The binding site on this target, a putative glyoxalase/bleomycin resistance protein/dioxygenase from Actinomycetes, poses a problem of mixed chemistry. Its strands and loops expose a tryptophan, a methionine and several aliphatic side chains alongside glutamates and arginines, so a binder faces nonpolar surface and charges of both signs at once.

Target sequence: MSTITDIRTVGITTADQDKAIAFYRDTLGFDVRLDVDGPTRWIEVAPPGGGVSLALEAGDRPTGEISETGIRFTVPDAAAERDALSSGGVSVGELLRWPGVPPMFTFDDPDGNRFVIIEQAS

Starting minibinder, 85 residues: GMNAEEAKNSPELKKIIEKANRFLTALKAAYDSGEIDAEEFRYGFRELMIQLRLDFDRFKEKYQVALSSEELTLFVMEQVDKLQQ

A model of the two together, with the target as the first chain:
């Protein structure tokens, strides 16, 4: 029997950690849980009250390259979130609506990391 | 870029249709055998739609396709429905 209790952290790559912090904190409203220096700079961000964090790891992110992260975020109103992100200059995809499926769309962070936002009413 | 007719006949969209059809076929088989229940089927169908969304974004970005994601969804699901007959 496995004793694994959680997925604690998921890493994503950024070419500019300061710019990434600003995006997740100021545009997405995430908390910066950790920002510590050492042999490498370790940064974790997460939605307020959320469990799983994203580690913003320094690395090469070629301009224009899209990385599909596989990460899905939930929001209470996908259309409203899409409008807010778009108004804030975030690259967003079209809102998908289909019978029996929660509304969803994609967005890219400044490094081209692609996420899916799915509606989940609270 | 691709106009609507070019997109609908493209090898790229044909691959997306085939992938969606295989996914749905597997999902239906699991449901029909009792391996998954109705809630699990609905969750799997949500995953199919997420994958289509990502595939459409990639397709439209690479080829500057003249169809909206809504139009692509309608076309692909129509073709998949025909294949499920």
């Amino acid at each position: 029997m496995s004793t694994i209790t959680d997925i604690r952290t998921v890493g994503i790559t950024t070419a500019d950690q300061d710019k990434a912090i600003a995006f997740y904190r100021d545009t997405l409203g995430f908390d910066v849980r950790l920002d510590v220096d050492g042999p490498t700079r370790w940064i974790e961000v997460a939605p307020p009250g959320g469990g799983v964090s994203l580690a913003l790891e320094a690395g090469d992110r070629p301009t224009g390259e899209i990385s599909e992260t596989g990460i899905r975020f939930t929001v209470p109103d996908a259309a409203a979130e899409r409008d807010a992100l778009s108004s804030g200059g975030v690259s967003v995809g079209e809102l998908l609506r289909w019978p029996g499926v929660p509304p969803m769309f994609t967005f890219d962070d400044p490094d081209g990391n692609r996420f899916v936002i799915i509606e989940q009413a609270s | 870029g691709m106009n609507a007719e070019e997109a609908k006949n493209s090898p790229e969209l044909k691959k997306i249709i085939e992938k969606a059809n295989r996914f749905l076929t597997a999902l239906k088989a699991a449901y029909d055998s009792g391996e998954i229940d109705a809630e699990e089927f609905r969750y799997g169908f949500r995953e199919l739609m997420i994958q289509l969304r990502l595939d459409f974004d990639r397709f439209k970005e690479k080829y500057q396709v003249a169809l909206s994601s809504e139009e692509l969804t309608l076309f692909v699901m129509e073709q998949v429905d025909k294949l499920q007959q």

The binder meets the site with helices 3 and 4. Each variant is compared with its parent, the best design up to that point. Structures and binding changes alike are computed predictions, not measurements.

## Variant 1: E47L

The predicted grip of the E47L variant on the target loosens sharply. In the parent, Glu47 on helix 3 forms a salt bridge with target Arg72, a strand residue. Leucine has no charge to offer the arginine, which probably explains why the variant cannot be placed reliably on the target.

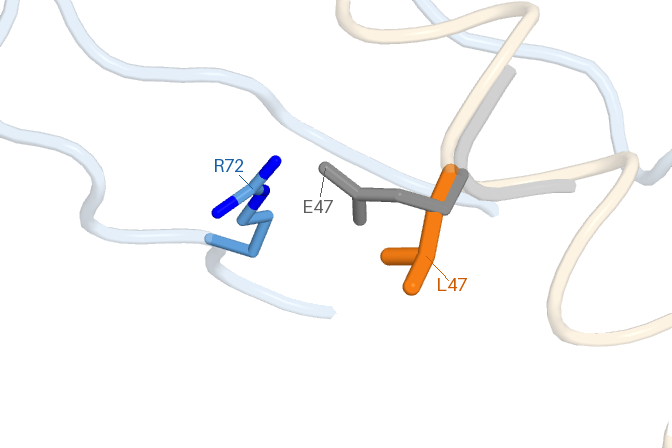
E47L beside target Arg72, with the old side chain in gray, the new one in orange and target residues in blue. Only one of the repeated predictions is pictured each time, with dashes for its possible hydrogen bonds; only those that persist from model to model count as bonds in the text.

## Variant 2: S69R

S69R greatly reduces modelled target engagement relative to the parent. Binder Ser69, on helix 4, rests against target Glu94 and hydrogen-bonds to it through both backbone and side chain. Arginine could in principle pair with that glutamate, but no dependable complex emerges, perhaps because it is too long for such close quarters.

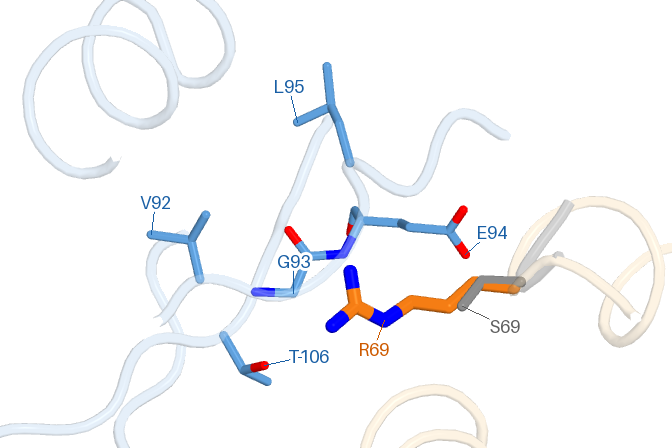
S69R with target Val92, Gly93, Glu94, Leu95 and Thr106.

## Variant 3: Q51D

For the Q51D variant, the predicted affinity declines. Binder Gln51, on helix 3, only grazes target Arg72, and the variant's placement is uncertain, so the contacts do not explain the loss. Aspartate's low helix propensity is one possible cause.

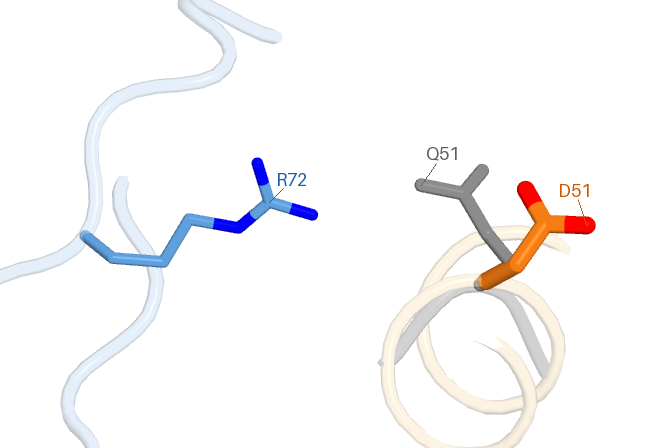
Q51D near target Arg72.

## Variant 4: I50V

According to the prediction, the I50V variant binds about as well as the parent. Binder Ile50, on helix 3, lies against target Arg72, Met104 and Ile118, while valine touches Met104 and Val116. A branched hydrophobe one carbon shorter seems adequate for these strands. The parent keeps isoleucine.

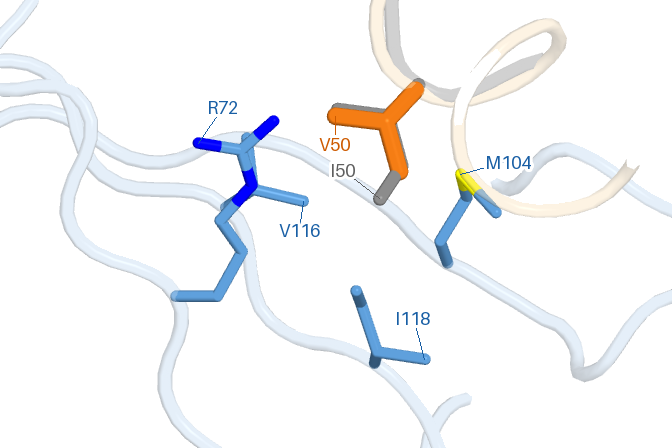
I50V among target Arg72, Met104, Val116 and Ile118.

## Variant 5: R58E

With R58E, the binder's computed hold on the target becomes far weaker. Binder Arg58, on helix 3, lies along target loop residue Glu68 and forms a salt bridge with it. The variant has no well-defined binding position, plausibly because the charge reversal turns attraction into repulsion.

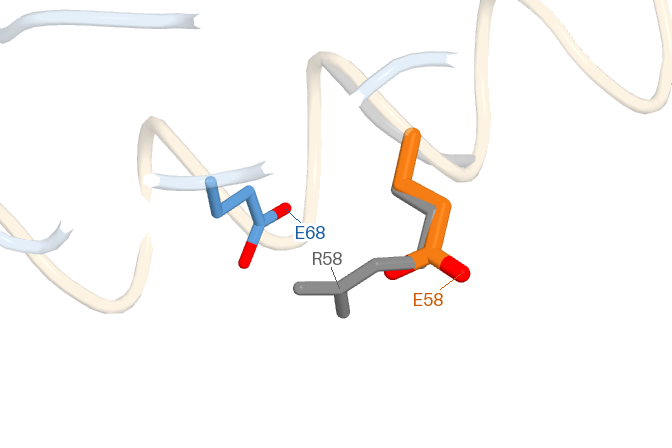
R58E beside target Glu68.

## Variant 6: E47M

The predicted effect of E47M is a large drop in target engagement. Methionine is more flexible than leucine, but it too cannot replace the salt bridge to target Arg72, and again no reliable complex results. The two substitutions together suggest that nonpolar contact is a poor replacement for charge here.

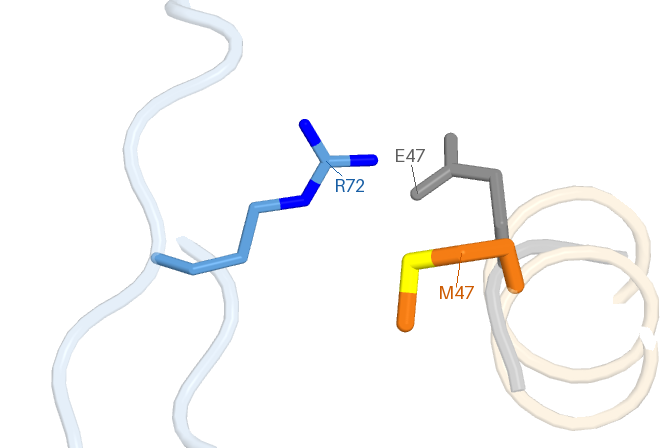
E47M beside target Arg72.

## Variant 7: S69I

For the S69I variant, the computed affinity improves. Isoleucine gives up serine's side-chain hydrogen bond to target Glu94, but keeps the backbone bond and the packing there, and also reaches target Leu96. Elsewhere, binder Arg53 gains contact with target Met104. The added nonpolar contact appears to outweigh the lost hydrogen bond, which has to compete with water. S69I is carried forward.

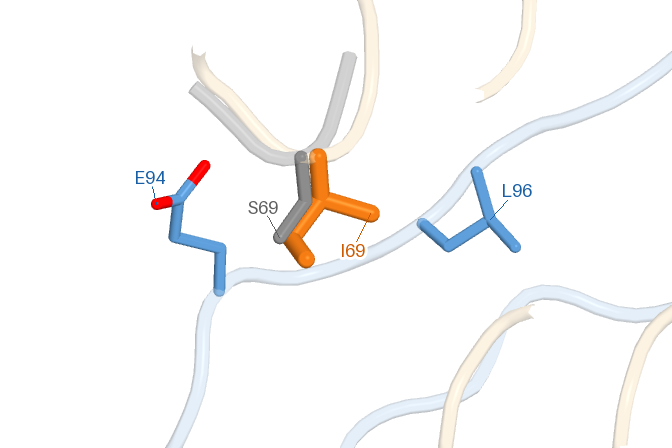
S69I with target Glu94 and Leu96.

## Variant 8: I50S

The I50S variant is predicted to bind far worse than the parent. In that parent, which now carries S69I, Ile50 sits on target Met104, Val116 and Ile118. Serine yields no trustworthy bound arrangement, probably because it is too small and polar to cover this hydrophobic patch.

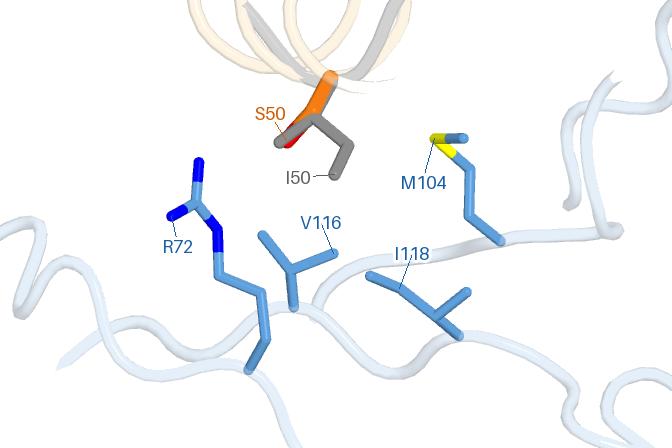
I50S among target Arg72, Met104, Val116 and Ile118.

## Variant 9: I50Y

The modelled grip of the I50Y variant loosens greatly. Tyrosine has ample nonpolar surface for the patch that isoleucine covers, yet the binder can no longer be positioned with confidence. Its rigid ring and hydroxyl may not fit between helix 3 and the target's strands, which suggests a limit on size.

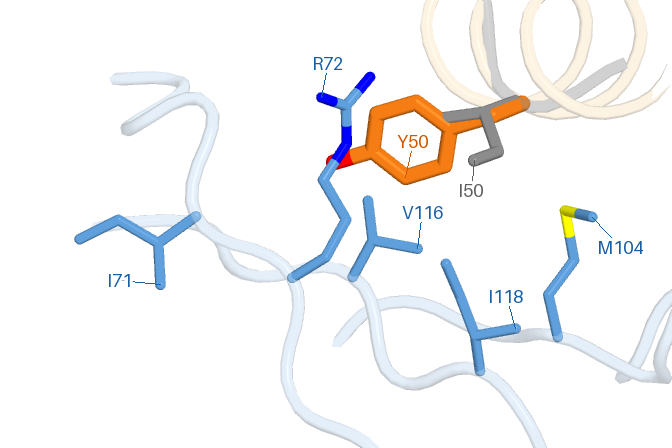
I50Y with target Ile71, Arg72, Met104, Val116 and Ile118.

## Variant 10: R53Y

R53Y greatly improves predicted target engagement. Binder Arg53, on helix 3, hydrogen-bonds to the backbone of target Glu94 and touches Leu96 and Met104. Tyrosine preserves all of this and adds packing against target Glu94, Phe105 and Thr106. The likely advantage is a broad ring that spans loop and strand, on a side chain that can still donate a hydrogen bond and has no charge to bury. R53Y joins S69I in the parent.

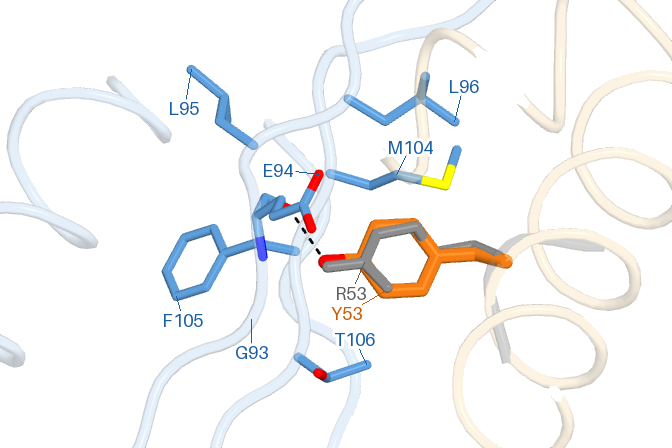
R53Y with target Gly93 to Leu96 and Met104 to Thr106.

## Variant 11: F45M

For the F45M variant, the expected affinity holds steady. Binder Phe45, on helix 3, leans on target loop residues Trp98 and Val101, whereas methionine only brushes Val101. Binder Met49 meanwhile gains contact with target Met104, which may offset the loss, or the ring may simply contribute little. Phe45 stays in the parent.

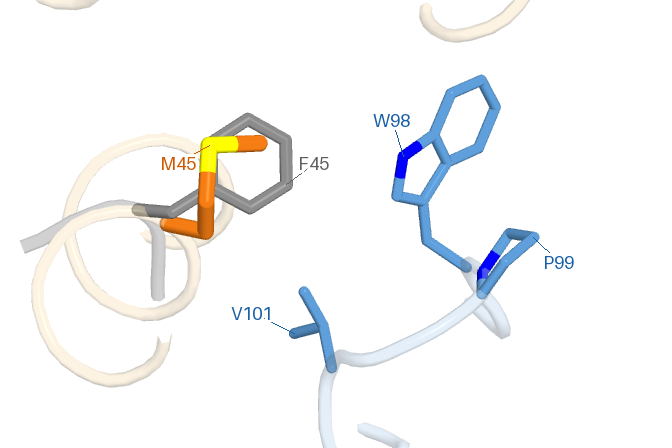
F45M near target Trp98, Pro99 and Val101.

## Variant 12: R58Y

According to the prediction, the R58Y variant binds worse than the parent. Arginine's salt bridge and packing with target Glu68 disappear, and tyrosine finds no lasting partner. Binder Phe45 also loses contact with target Trp98. Taken with R58E, this suggests that the positive charge itself is useful, since a neutral replacement also carries a cost.

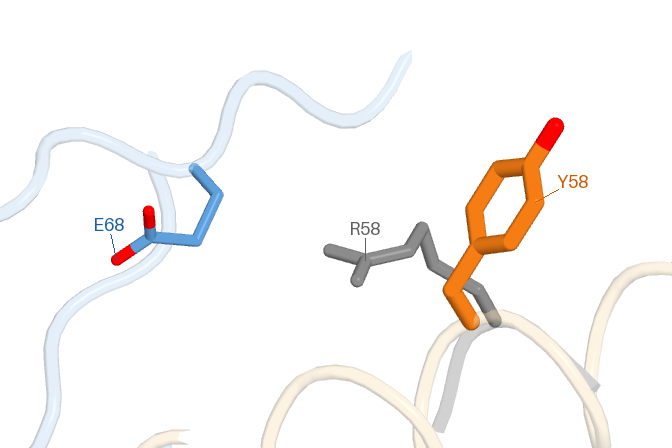
R58Y beside target Glu68.

## Variant 13: D57Q

The predicted grip of the D57Q variant tightens. Binder Asp57, on helix 3, has a hydrogen bond to target Thr106 and a salt bridge with target Arg114. Glutamine hydrogen-bonds to both strand residues and packs against them too. Its extra reach seems to repay the lost charge, perhaps because binder Glu61 also pairs with target Arg114. D57Q is carried forward with R53Y/S69I.

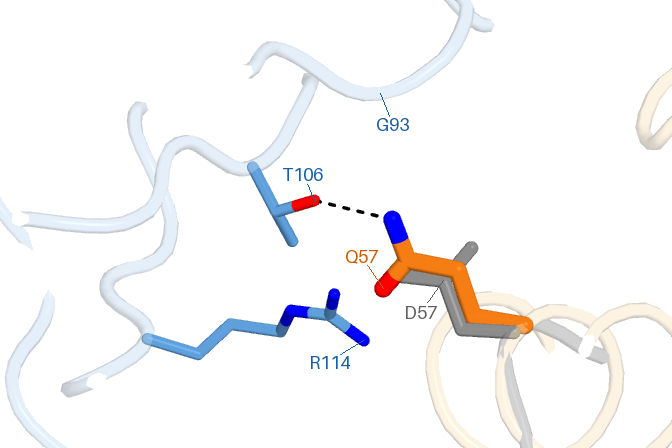
D57Q with target Gly93, Thr106 and Arg114.

## Variant 14: E18M

E18M leaves computed target engagement comparable to the parent's. Binder position 18 is on helix 2, where neither glutamate nor methionine makes persistent contact with the target, which is consistent with the lack of effect. The substitution is not kept.

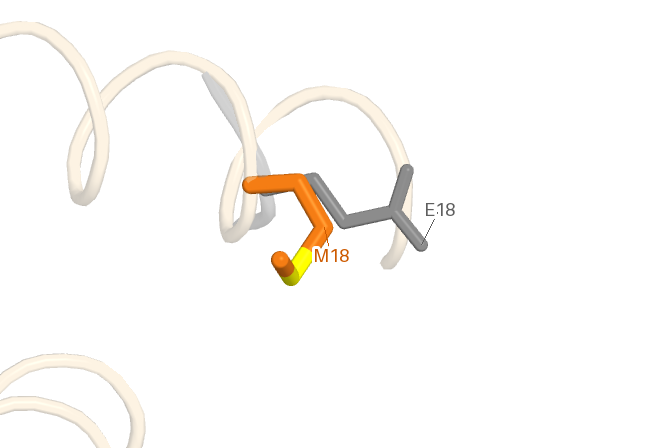
E18M, with no target residue close enough to be drawn.

## Variant 15: I50V

For I50V on the R53Y/D57Q/S69I parent, the predicted affinity is essentially unchanged. Valine retains contact with target Met104 and Val116 but lets go of Arg72 and Ile118. As in the starting background, covering the first two appears to be enough. Ile50 remains in the parent.

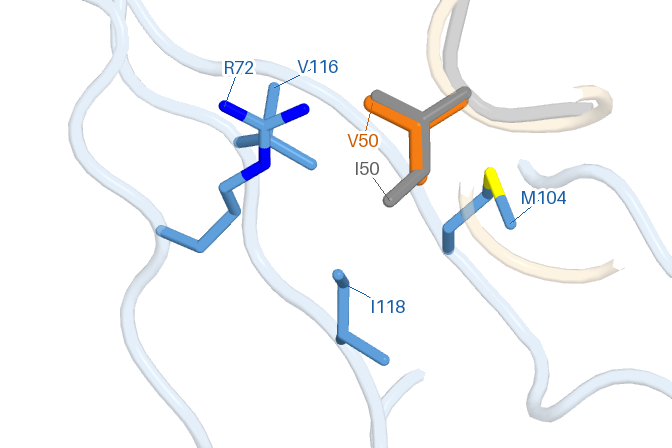
I50V with target Arg72, Met104, Val116 and Ile118.

## Variant 16: E47D

The E47D variant is expected to bind much as the parent does. Aspartate keeps the salt bridge with target Arg72, although binder Arg46 now lies close to that arginine's like charge. Set against leucine and methionine, this implies that the negative charge matters more than side-chain length. Binder Glu47 is retained.

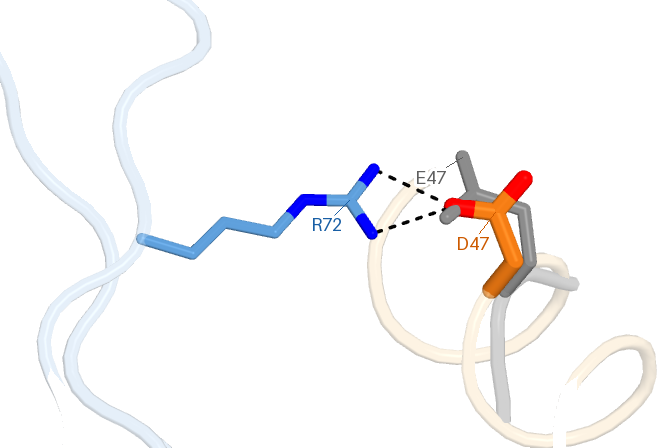
E47D beside target Arg72.

## What the target wants from a binder

The best design overall is R53Y/D57Q/S69I, which has a confidently modelled interface and is predicted to bind far better than the starting design.

Its sequence: GMNAEEAKNSPELKKIIEKANRFLTALKAAYDSGEIDAEEFRYGFRELMIQLYLDFQRFKEKYQVALSIEELTLFVMEQVDKLQQ

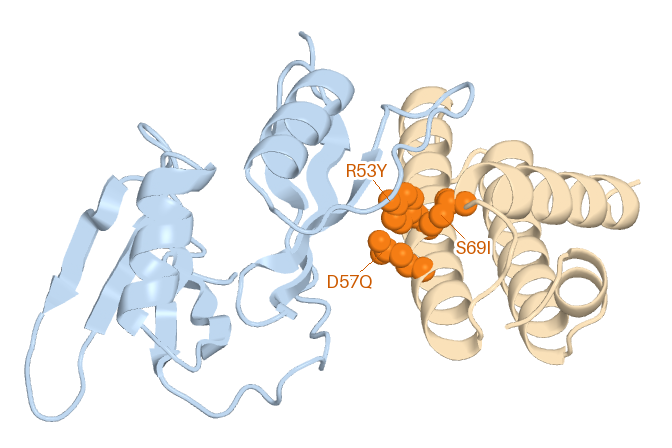
The whole final complex, with the target in pale blue, the binder in pale orange and the side chains of R53Y/D57Q/S69I as orange spheres.

The predictions favor a hydrophobic center with side chains of carefully matched size. Binder position 50 suits isoleucine or valine over target Met104 and Val116. Position 53 suits tyrosine, which covers target Leu96 and Met104 to Thr106 while bonding to the Glu94 backbone. Isoleucine at position 69 adds packing on target Leu96, and glutamine at position 57 combines packing with hydrogen bonds to target Thr106 and Arg114.

Around this center, the predictions favor complementary charges: an acid at binder position 47 for target Arg72, and arginine at position 58 for target Glu68. Binder Lys60 and Glu61 form further salt bridges, and binder Met49, Thr73, Leu74 and Met77 gather around target Trp98, but no variant tests these positions. Binder Phe45 also touches that tryptophan, yet tolerates methionine.

The changes to avoid, on these predictions, are removing the charge at binder position 47, removing or reversing it at 58, and placing a small polar or bulky aromatic residue at 50, aspartate at 51 or arginine at 69.